The starting design, an antibody Fv, had no reliably predicted position on its target, a UTRA domain-containing protein from Streptomycetaceae. All structures and effects described here were obtained by computation, not by experiment.

Target: MSINVTLAKESFTCGVPTEHESKTLKIGSAVPVIRYTRRHVAEDGRIVEVAFPIVRRGDTTVVEFDIPLD

Starting design: VH: DVKLVESGGGLVKPGGSLKLSCAASGFTISDYHMSWVRQTPEKRLEWVAIIFHFEDFTYYSDSVKGRFTISRDNAKNTLYLQMSSLKSEDTAMYYCTRLVVLLDSPAGMDYWGQGTSVTVSS VL: DIQMTQSPASLSASVGETVTITCRASGNIRNGLAWYQQKQGKSPQLLVYNAYSLEDGVPSRFSGSGSGTQYSLKINSLQPEDFGSYYCQHNYSVPLTFGGGTKLEIK

Predicted complex (target, then binder):
Amino acid sequence: MSINVTLAKESFTCGVPTEHESKTLKIGSAVPVIRYTRRHVAEDGRIVEVAFPIVRRGDTTVVEFDIPLD
Amino acid sequence: DVKLVESGGGLVKPGGSLKLSCAASGFTISDYHMSWVRQTPEKRLEWVAIIFHFEDFTYYSDSVKGRFTISRDNAKNTLYLQMSSLKSEDTAMYYCTRLVVLLDSPAGMDYWGQGTSVTVSS
Amino acid sequence: DIQMTQSPASLSASVGETVTITCRASGNIRNGLAWYQQKQGKSPQLLVYNAYSLEDGVPSRFSGSGSGTQYSLKINSLQPEDFGSYYCQHNYSVPLTFGGGTKLEIK
Repeated sequence: MSINVTLAKESFTCGVPTEHESKTLKIGSAVPVIRYTRRHVAEDGRIVEVAFPIVRRGDTTVVEFDIPLD
Repeated sequence: DVKLVESGGGLVKPGGSLKLSCAASGFTISDYHMSWVRQTPEKRLEWVAIIFHFEDFTYYSDSVKGRFTISRDNAKNTLYLQMSSLKSEDTAMYYCTRLVVLLDSPAGMDYWGQGTSVTVSS
Repeated sequence: DIQMTQSPASLSASVGETVTITCRASGNIRNGLAWYQQKQGKSPQLLVYNAYSLEDGVPSRFSGSGSGTQYSLKINSLQPEDFGSYYCQHNYSVPLTFGGGTKLEIK
């Protein structure tokens, strides 16, 4: 029986890069990063999946959403 | 050189507790996601728990949720797995693993320890 | 949760043959797939990450392929040191599930 996912919770956190993040992104240690994750919540409130987090450089990243209106 | 060394395994009766340790050298564990993976006697690999490098978010497989706690001590560069209410199904070789986070492209578990054996038996 | 179905469970082949191991995911994992090799008595070792990329030191006779929900590991011209067990694993989301494994035996 499948667990019904009813909500996706998205988190964006800005911070100073770790040494590993700086090397991977090829950025200096003063360039901020944005860390993103998503959690899927079942109808009973349990967190049933967590998207593996990703990291992007924060000085050039734009986040845009299209929200359809009726 | 990156190295992960697990310890703390042993023989324990059902309902018992153990605390596993994973000493890391050659890198700073707080910069990486860290995980525990176990291998059953049937040779299946099962992910157990993960701690993300930021925000100290922890997640567990359903089979251990509520019984196991993953944690780390950054000053000692050591990862832990506190196991409680142990069952025979928890009998396995327990591995400490490191995960690398890449841009939009998750990487696998690039370093594994040698493992520490846990046997839960009457 | 995304489940990984790995086949075959066991495989016998001769030195010099080419073999293919497959993994099917129950949902799109967008190339978030790794392959591991485990030799007898050793811990697993990463062979392939991001579905296609070889870990440093892995011979070029290994290759990964696939997309979406269907992925494969191909081993060209088998060598005696290639026998052991192989596992796929997705890392697109938590829980990080493994395939059931493939035991590769050399005839």

Residues were numbered sequentially along each chain. Each design was built on and compared with the template, the best design up to that point.

Heavy E55→G/Y59→F was predicted to be neutral. Removing a charge and a hydroxyl from CDR-H2 left the binding position unresolved.

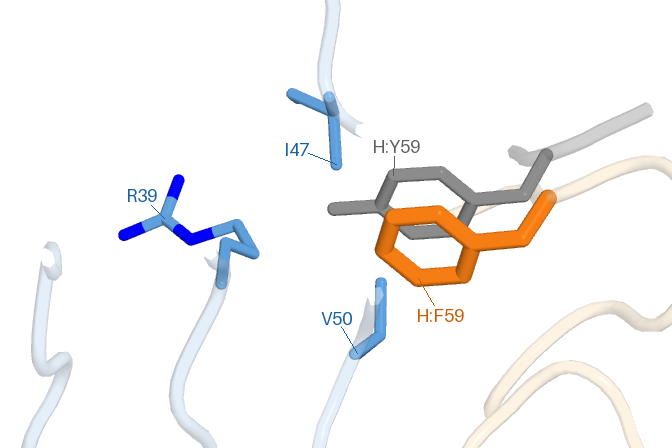
Heavy Y59→F near target R39, I47 and V50, with the old side chain gray, the new one orange and target residues blue. Here and below, any dashes link polar atoms that lie close in one sampled model; only those that persist from model to model count as bonds in the text.

With heavy F54→Y/Y59→L, the modelled interface deteriorated. CDR-H2 gained a hydroxyl and lost an aromatic ring, but neither version docked reliably, so contacts offered no explanation.

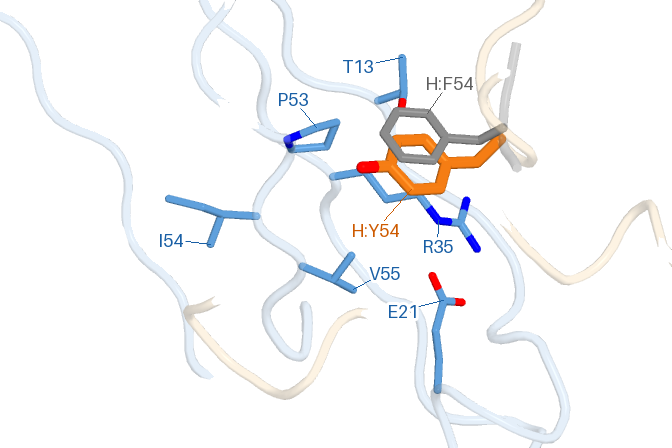
Heavy F54→Y with target T13, E21, R35, P53, I54 and V55.

Heavy D31→L/Y59→S was predicted to be deleterious. A hydrophobic residue in CDR-H1 and a small polar one in CDR-H2 did not settle the placement.

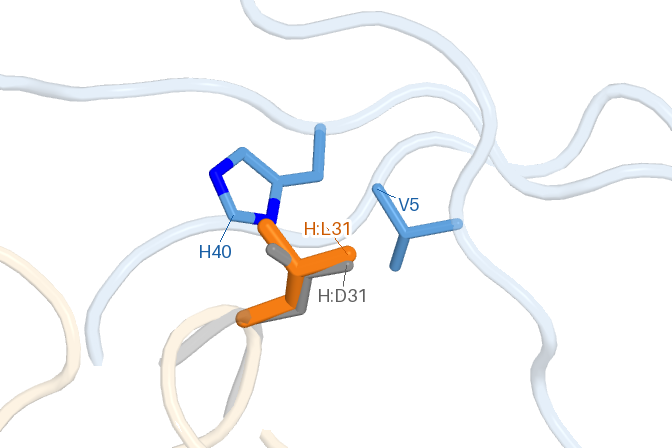
Heavy D31→L near target V5 and H40, with the old binder laid onto the new pose.

Heavy Y59→V with light Y92→D made little modelled difference. Tyrosines in CDR-H2 and CDR-L3 gave way to smaller residues, with no defined interface before or after.

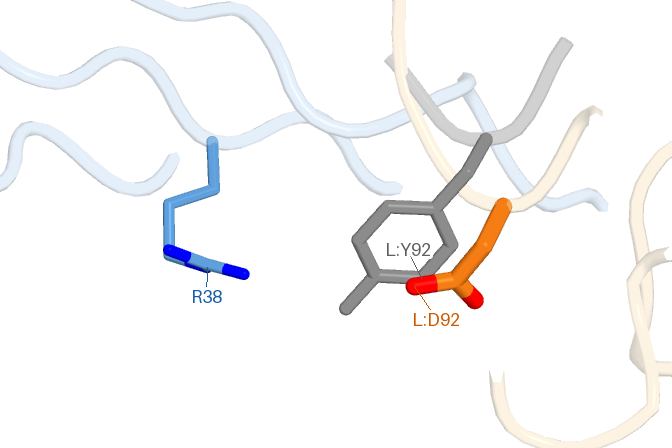
Light Y92→D near target R38.

The modelled interface deteriorated with heavy Y32→S/F54→E. Aromatic residues in CDR-H1 and CDR-H2 became polar ones, but the uncertain placement left the cause unknown.

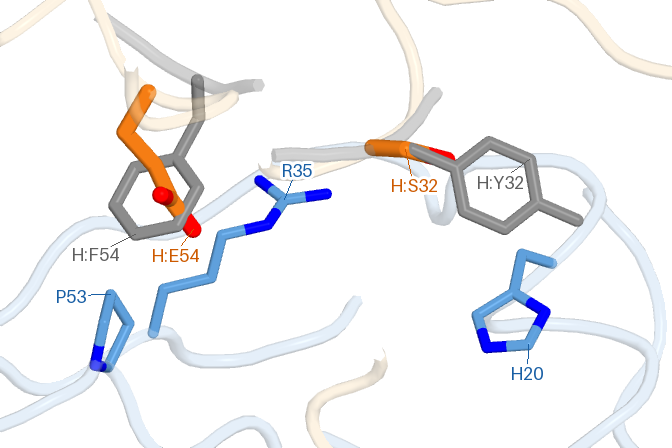
Heavy Y32→S/F54→E with target H20, R35 and P53.

Heavy H33→F/F52→W was predicted to be beneficial and became the template. The antibody now adopted a defined position. Heavy F33 in CDR-H1 lay against target F52 and P53, and heavy W52 in CDR-H2 covered target T37, V50 and P53. A less polar ring and a broader one probably suited this largely hydrophobic patch of loop and strand, although their contributions could not be separated.

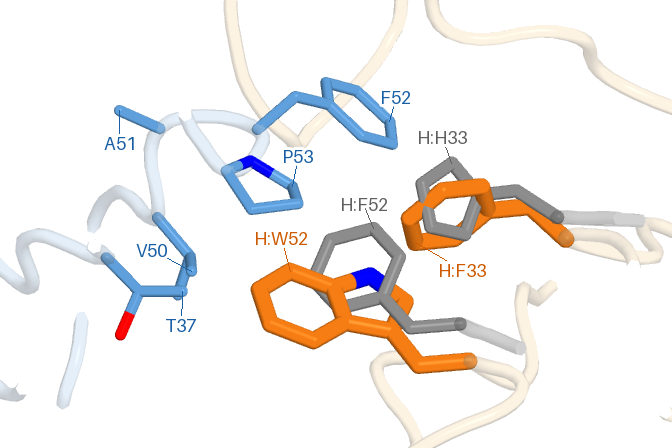
Heavy H33→F/F52→W with target T37, V50, A51, F52 and P53.

Heavy D31→R with light Y92→F was predicted to be deleterious. Heavy D31 had touched target T18 near the like-charged target E19, and light Y92 had formed a main-chain hydrogen bond with target F52. Arginine might have relieved the repulsion, and phenylalanine has the same backbone, yet the placement became unreliable. The contacts did not explain this.

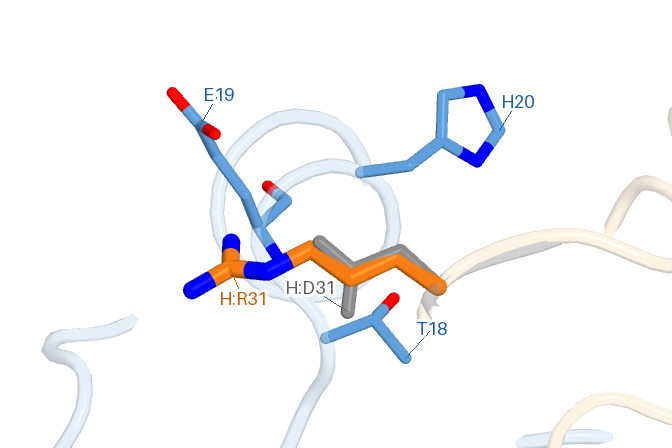
Heavy D31→R with target T18, E19 and H20, the variant laid onto the earlier design's pose.

For heavy I50→L/L103→A, the modelled interface deteriorated. Heavy I50 in CDR-H2 had contacted target F52, while heavy L103 in CDR-H3 had rested on target helix residues T24 and L25 and hydrogen-bonded to target V55 through the backbone. The defined pose disappeared, possibly because hydrophobic packing was altered at both places together.

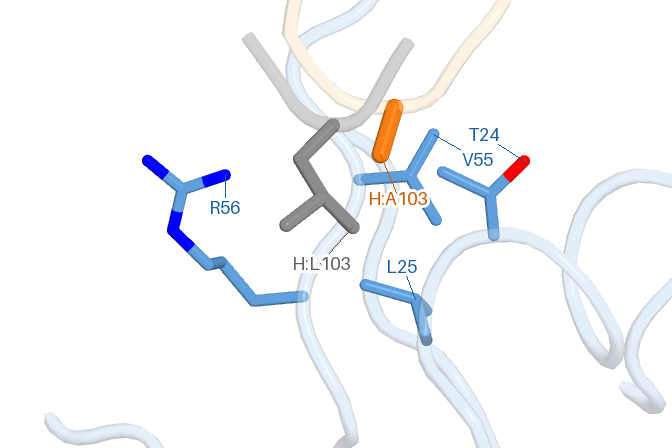
Heavy L103→A with target T24, L25, V55 and R56.

Heavy E55→G/L103→D was predicted to be strongly deleterious. Glycine could not supply heavy E55's salt bridge with target R39 or its hydrogen bond to target T13, and aspartate put a charge where leucine had met target T24 and L25. Either change could have accounted for the loss of a reliable pose.

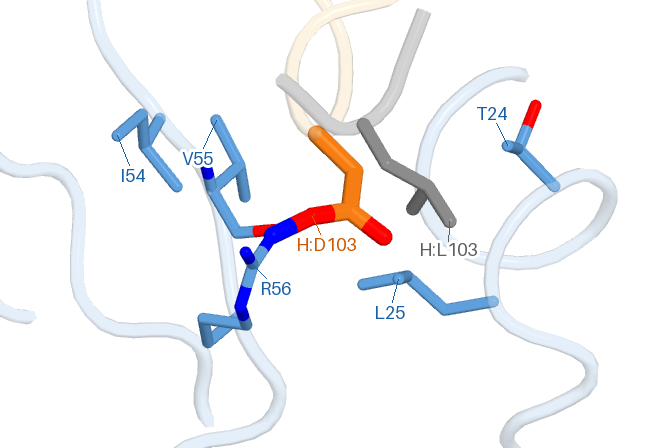
Heavy L103→D with target T24, L25, I54, V55 and R56.

With heavy D31→P/E55→L, the modelled interface deteriorated and the placement became uncertain. Leucine could not pair with target R39 or T13, and proline may have constrained CDR-H1 beside target T18. Both designs that removed heavy E55 from the docked template fared worse, suggesting a role for its charge without isolating it.

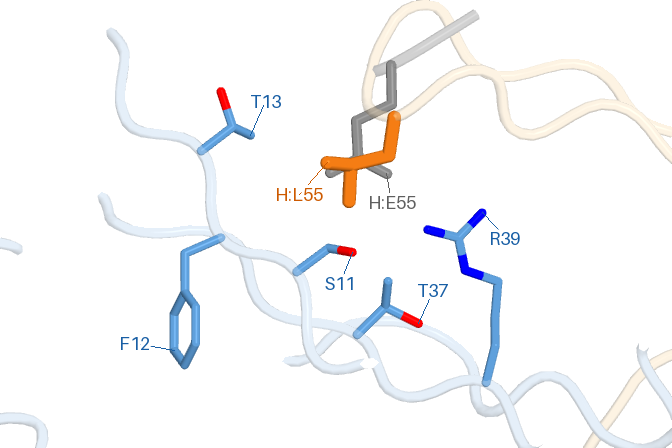
Heavy E55→L with target S11, F12, T13, T37 and R39.

Heavy H53→Y/P106→G improved the modelled interface greatly and was adopted as the template. Heavy H53 in CDR-H2 had contacted only target T18. The longer tyrosine kept that contact, reached target E21 and hydrogen-bonded to it, as suits a hydroxyl beside a carboxylate. Light S93 also gained contact with target A51. Heavy residue 106 made no persistent contact in either form, though glycine may have helped by loosening CDR-H3.

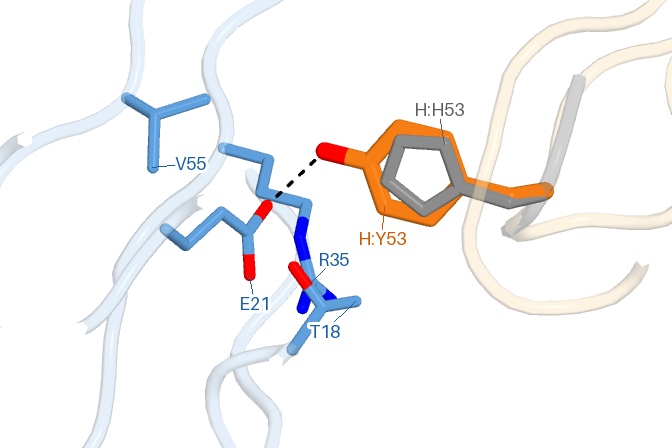
Heavy H53→Y with target T18, E21, R35 and V55.

Heavy F33→W/L99→H caused a large deterioration in the modelled interface. Tryptophan still met target F52 and P53, but histidine only grazed target F52, against which heavy L99 in CDR-H3 had packed. Heavy I50 and V101 also left that ring, and heavy V101 replaced V100 at target H20. Added bulk or polarity probably disturbed the hydrophobic cluster, and a new backbone hydrogen bond from heavy L103 to target R56 did not compensate.

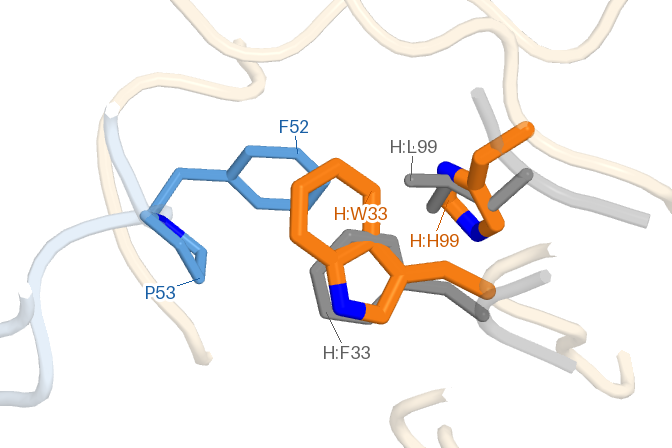
Heavy F33→W/L99→H with target F52 and P53.

Heavy F33→V/V101→N was predicted to be strongly deleterious. Both original residues had contacted target F52, whereas both replacements reached only target P53, with asparagine hydrogen-bonding to its backbone. The heavy E55 bond to target T13 and the light S93 contact with target A51 also disappeared. The new polar bond apparently could not offset the reduced cover around target F52.

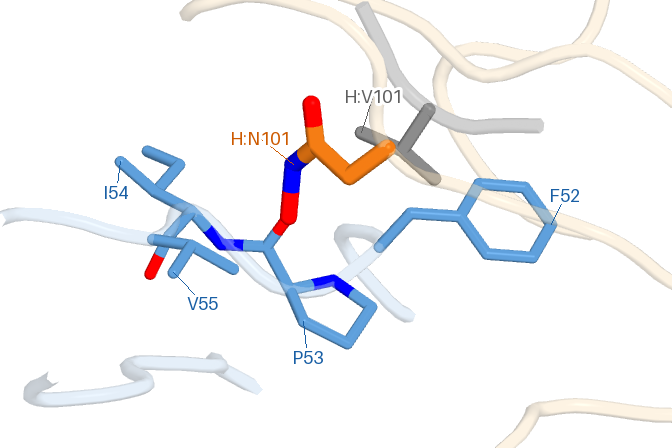
Heavy V101→N with target F52, P53, I54 and V55.

The predicted effect of heavy L102→Y with light Y92→H was neutral. Heavy L102 had only brushed target H20, and tyrosine found no steady partner. Light H92 lost contact with target A51 but kept the main-chain bond to target F52, which needs no particular side chain. Heavy W52 shifted from target T37 and P53 to target F52, and heavy V101 gained a backbone bond to target H20, so gains and losses may have balanced.

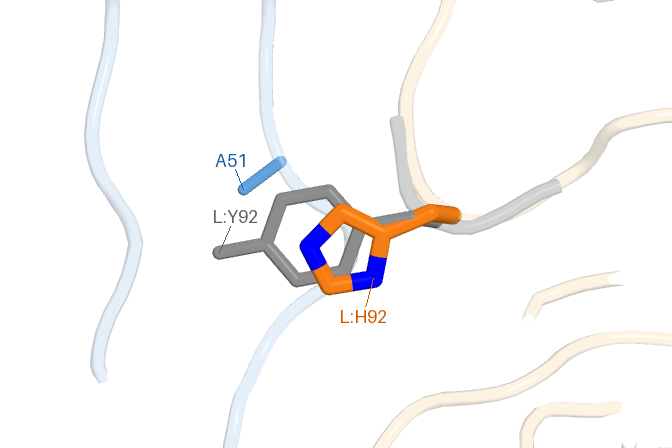
Light Y92→H near target A51.

Under heavy D31→E/Y53→V, the modelled interface deteriorated sharply. Glutamate scarcely reached target T18, and the short valine lost tyrosine's contacts with target T18 and E21, including the hydrogen bond. Heavy W52 and F54 both left target T37, meeting target F52 and T18 instead. This was consistent with heavy Y53 anchoring CDR-H2, although the accompanying mutation may have contributed.

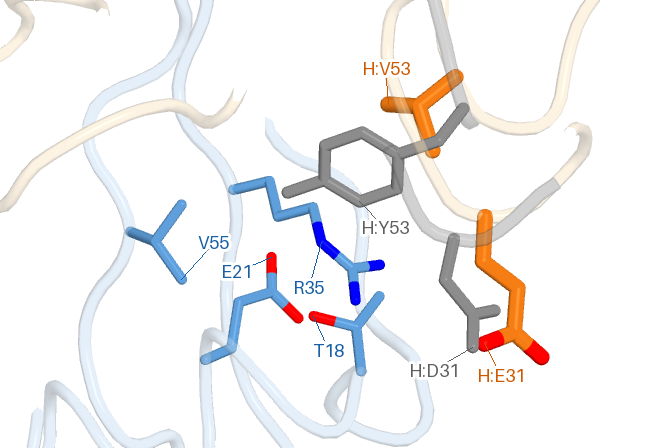
Heavy D31→E/Y53→V with target T18, E21, R35 and V55.

Heavy W52→Y/L103→S was predicted to be beneficial and became the template. Of tryptophan's partners, target T37, V50 and P53, tyrosine kept only the proline. Serine merely skimmed target T24, giving up leucine's packing on the helix. Heavy I50 and V101 left target F52, and heavy E55 lost its bond to target T13. However, heavy F57 gained contact with target I47, and heavy V101 formed a backbone hydrogen bond to target H20. The smaller side chains may have let the loops settle differently, but the contacts explained the gain only in part.

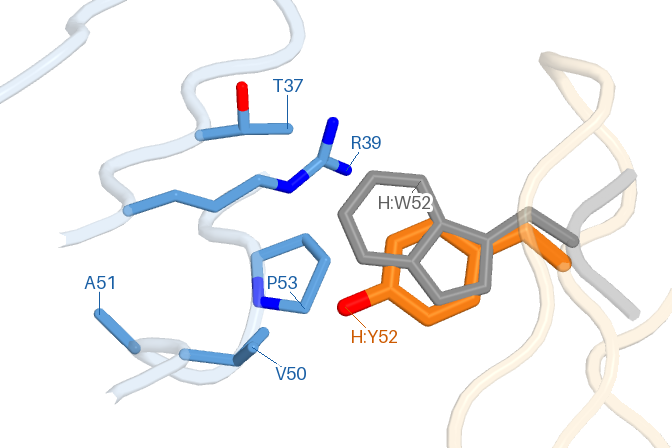
Heavy W52→Y with target T37, R39, V50, A51 and P53.

With heavy Y52→W and light S93→T, the modelled interface deteriorated. Tryptophan regained target T37 and V50, and threonine met target E49, whereas serine had lightly touched target V50, A51 and F52. Despite these additions, heavy F57 lost its contact with target I47.

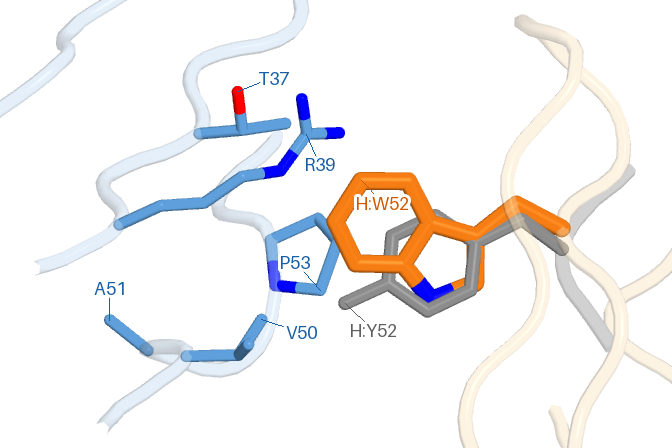
Heavy Y52→W with target T37, R39, V50, A51 and P53.

Heavy Y52→W/S103→E was predicted to be deleterious. Glutamate, like serine, hardly touched target T24. Tryptophan again spread over target T37, V50 and P53, and heavy F57 again left target I47. The recurrence suggested that the larger ring kept heavy F57 from that contact, although tryptophan was never restored alone.

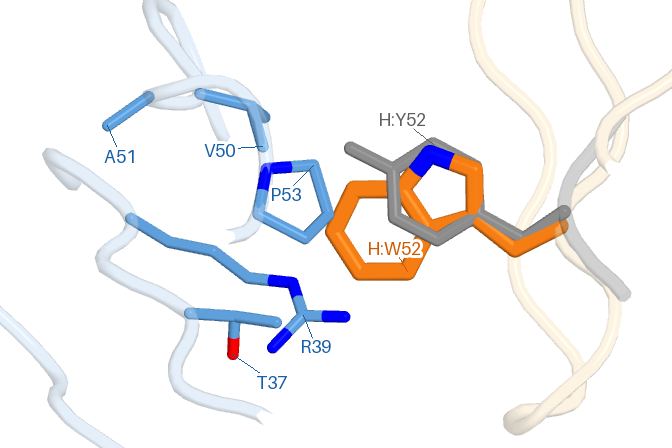
Heavy Y52→W with target T37, R39, V50, A51 and P53.

The best design overall carried heavy H33→F/F52→Y/H53→Y/L103→S/P106→G. Its modelled interface was far better than that of the starting design and was predicted with moderate confidence.

Final design: VH: DVKLVESGGGLVKPGGSLKLSCAASGFTISDYFMSWVRQTPEKRLEWVAIIYYFEDFTYYSDSVKGRFTISRDNAKNTLYLQMSSLKSEDTAMYYCTRLVVLSDSGAGMDYWGQGTSVTVSS VL: DIQMTQSPASLSASVGETVTITCRASGNIRNGLAWYQQKQGKSPQLLVYNAYSLEDGVPSRFSGSGSGTQYSLKINSLQPEDFGSYYCQHNYSVPLTFGGGTKLEIK

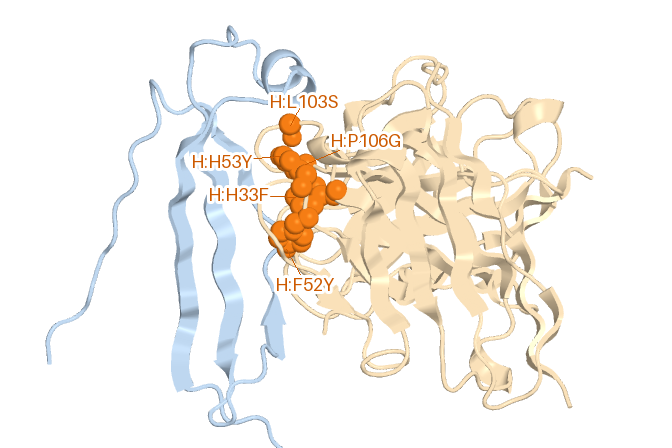
The final complex, with the target pale blue, the binder pale orange and side chains that differ from the start as orange spheres.

Taken together, the predictions favored a close-fitting hydrophobic cover for target F52 and P53, supplied by heavy F33, Y52, L99 and A107 and light L96. Aromatic heavy F54, F57 and Y59 extended it across target R35, T37, I47 and V50, while light Y92 and V94 paired with the backbone of target F52 and V50. At target T18 and E21, the preferred residue was a long ring able to donate a hydrogen bond, heavy Y53, with heavy Y32, V100 and V101 engaging the neighboring target H20. Acidic heavy E55 and D104 complemented target R39 and R56.

With the caveat that mutations always came in pairs, the predictions argued against resizing heavy F33, introducing polar residues at heavy 99 or 101, shortening heavy Y53, removing the charge of heavy E55 or placing an acid at heavy 103. At heavy 52 they ultimately favored tyrosine over tryptophan, even though the larger ring touched more of the target.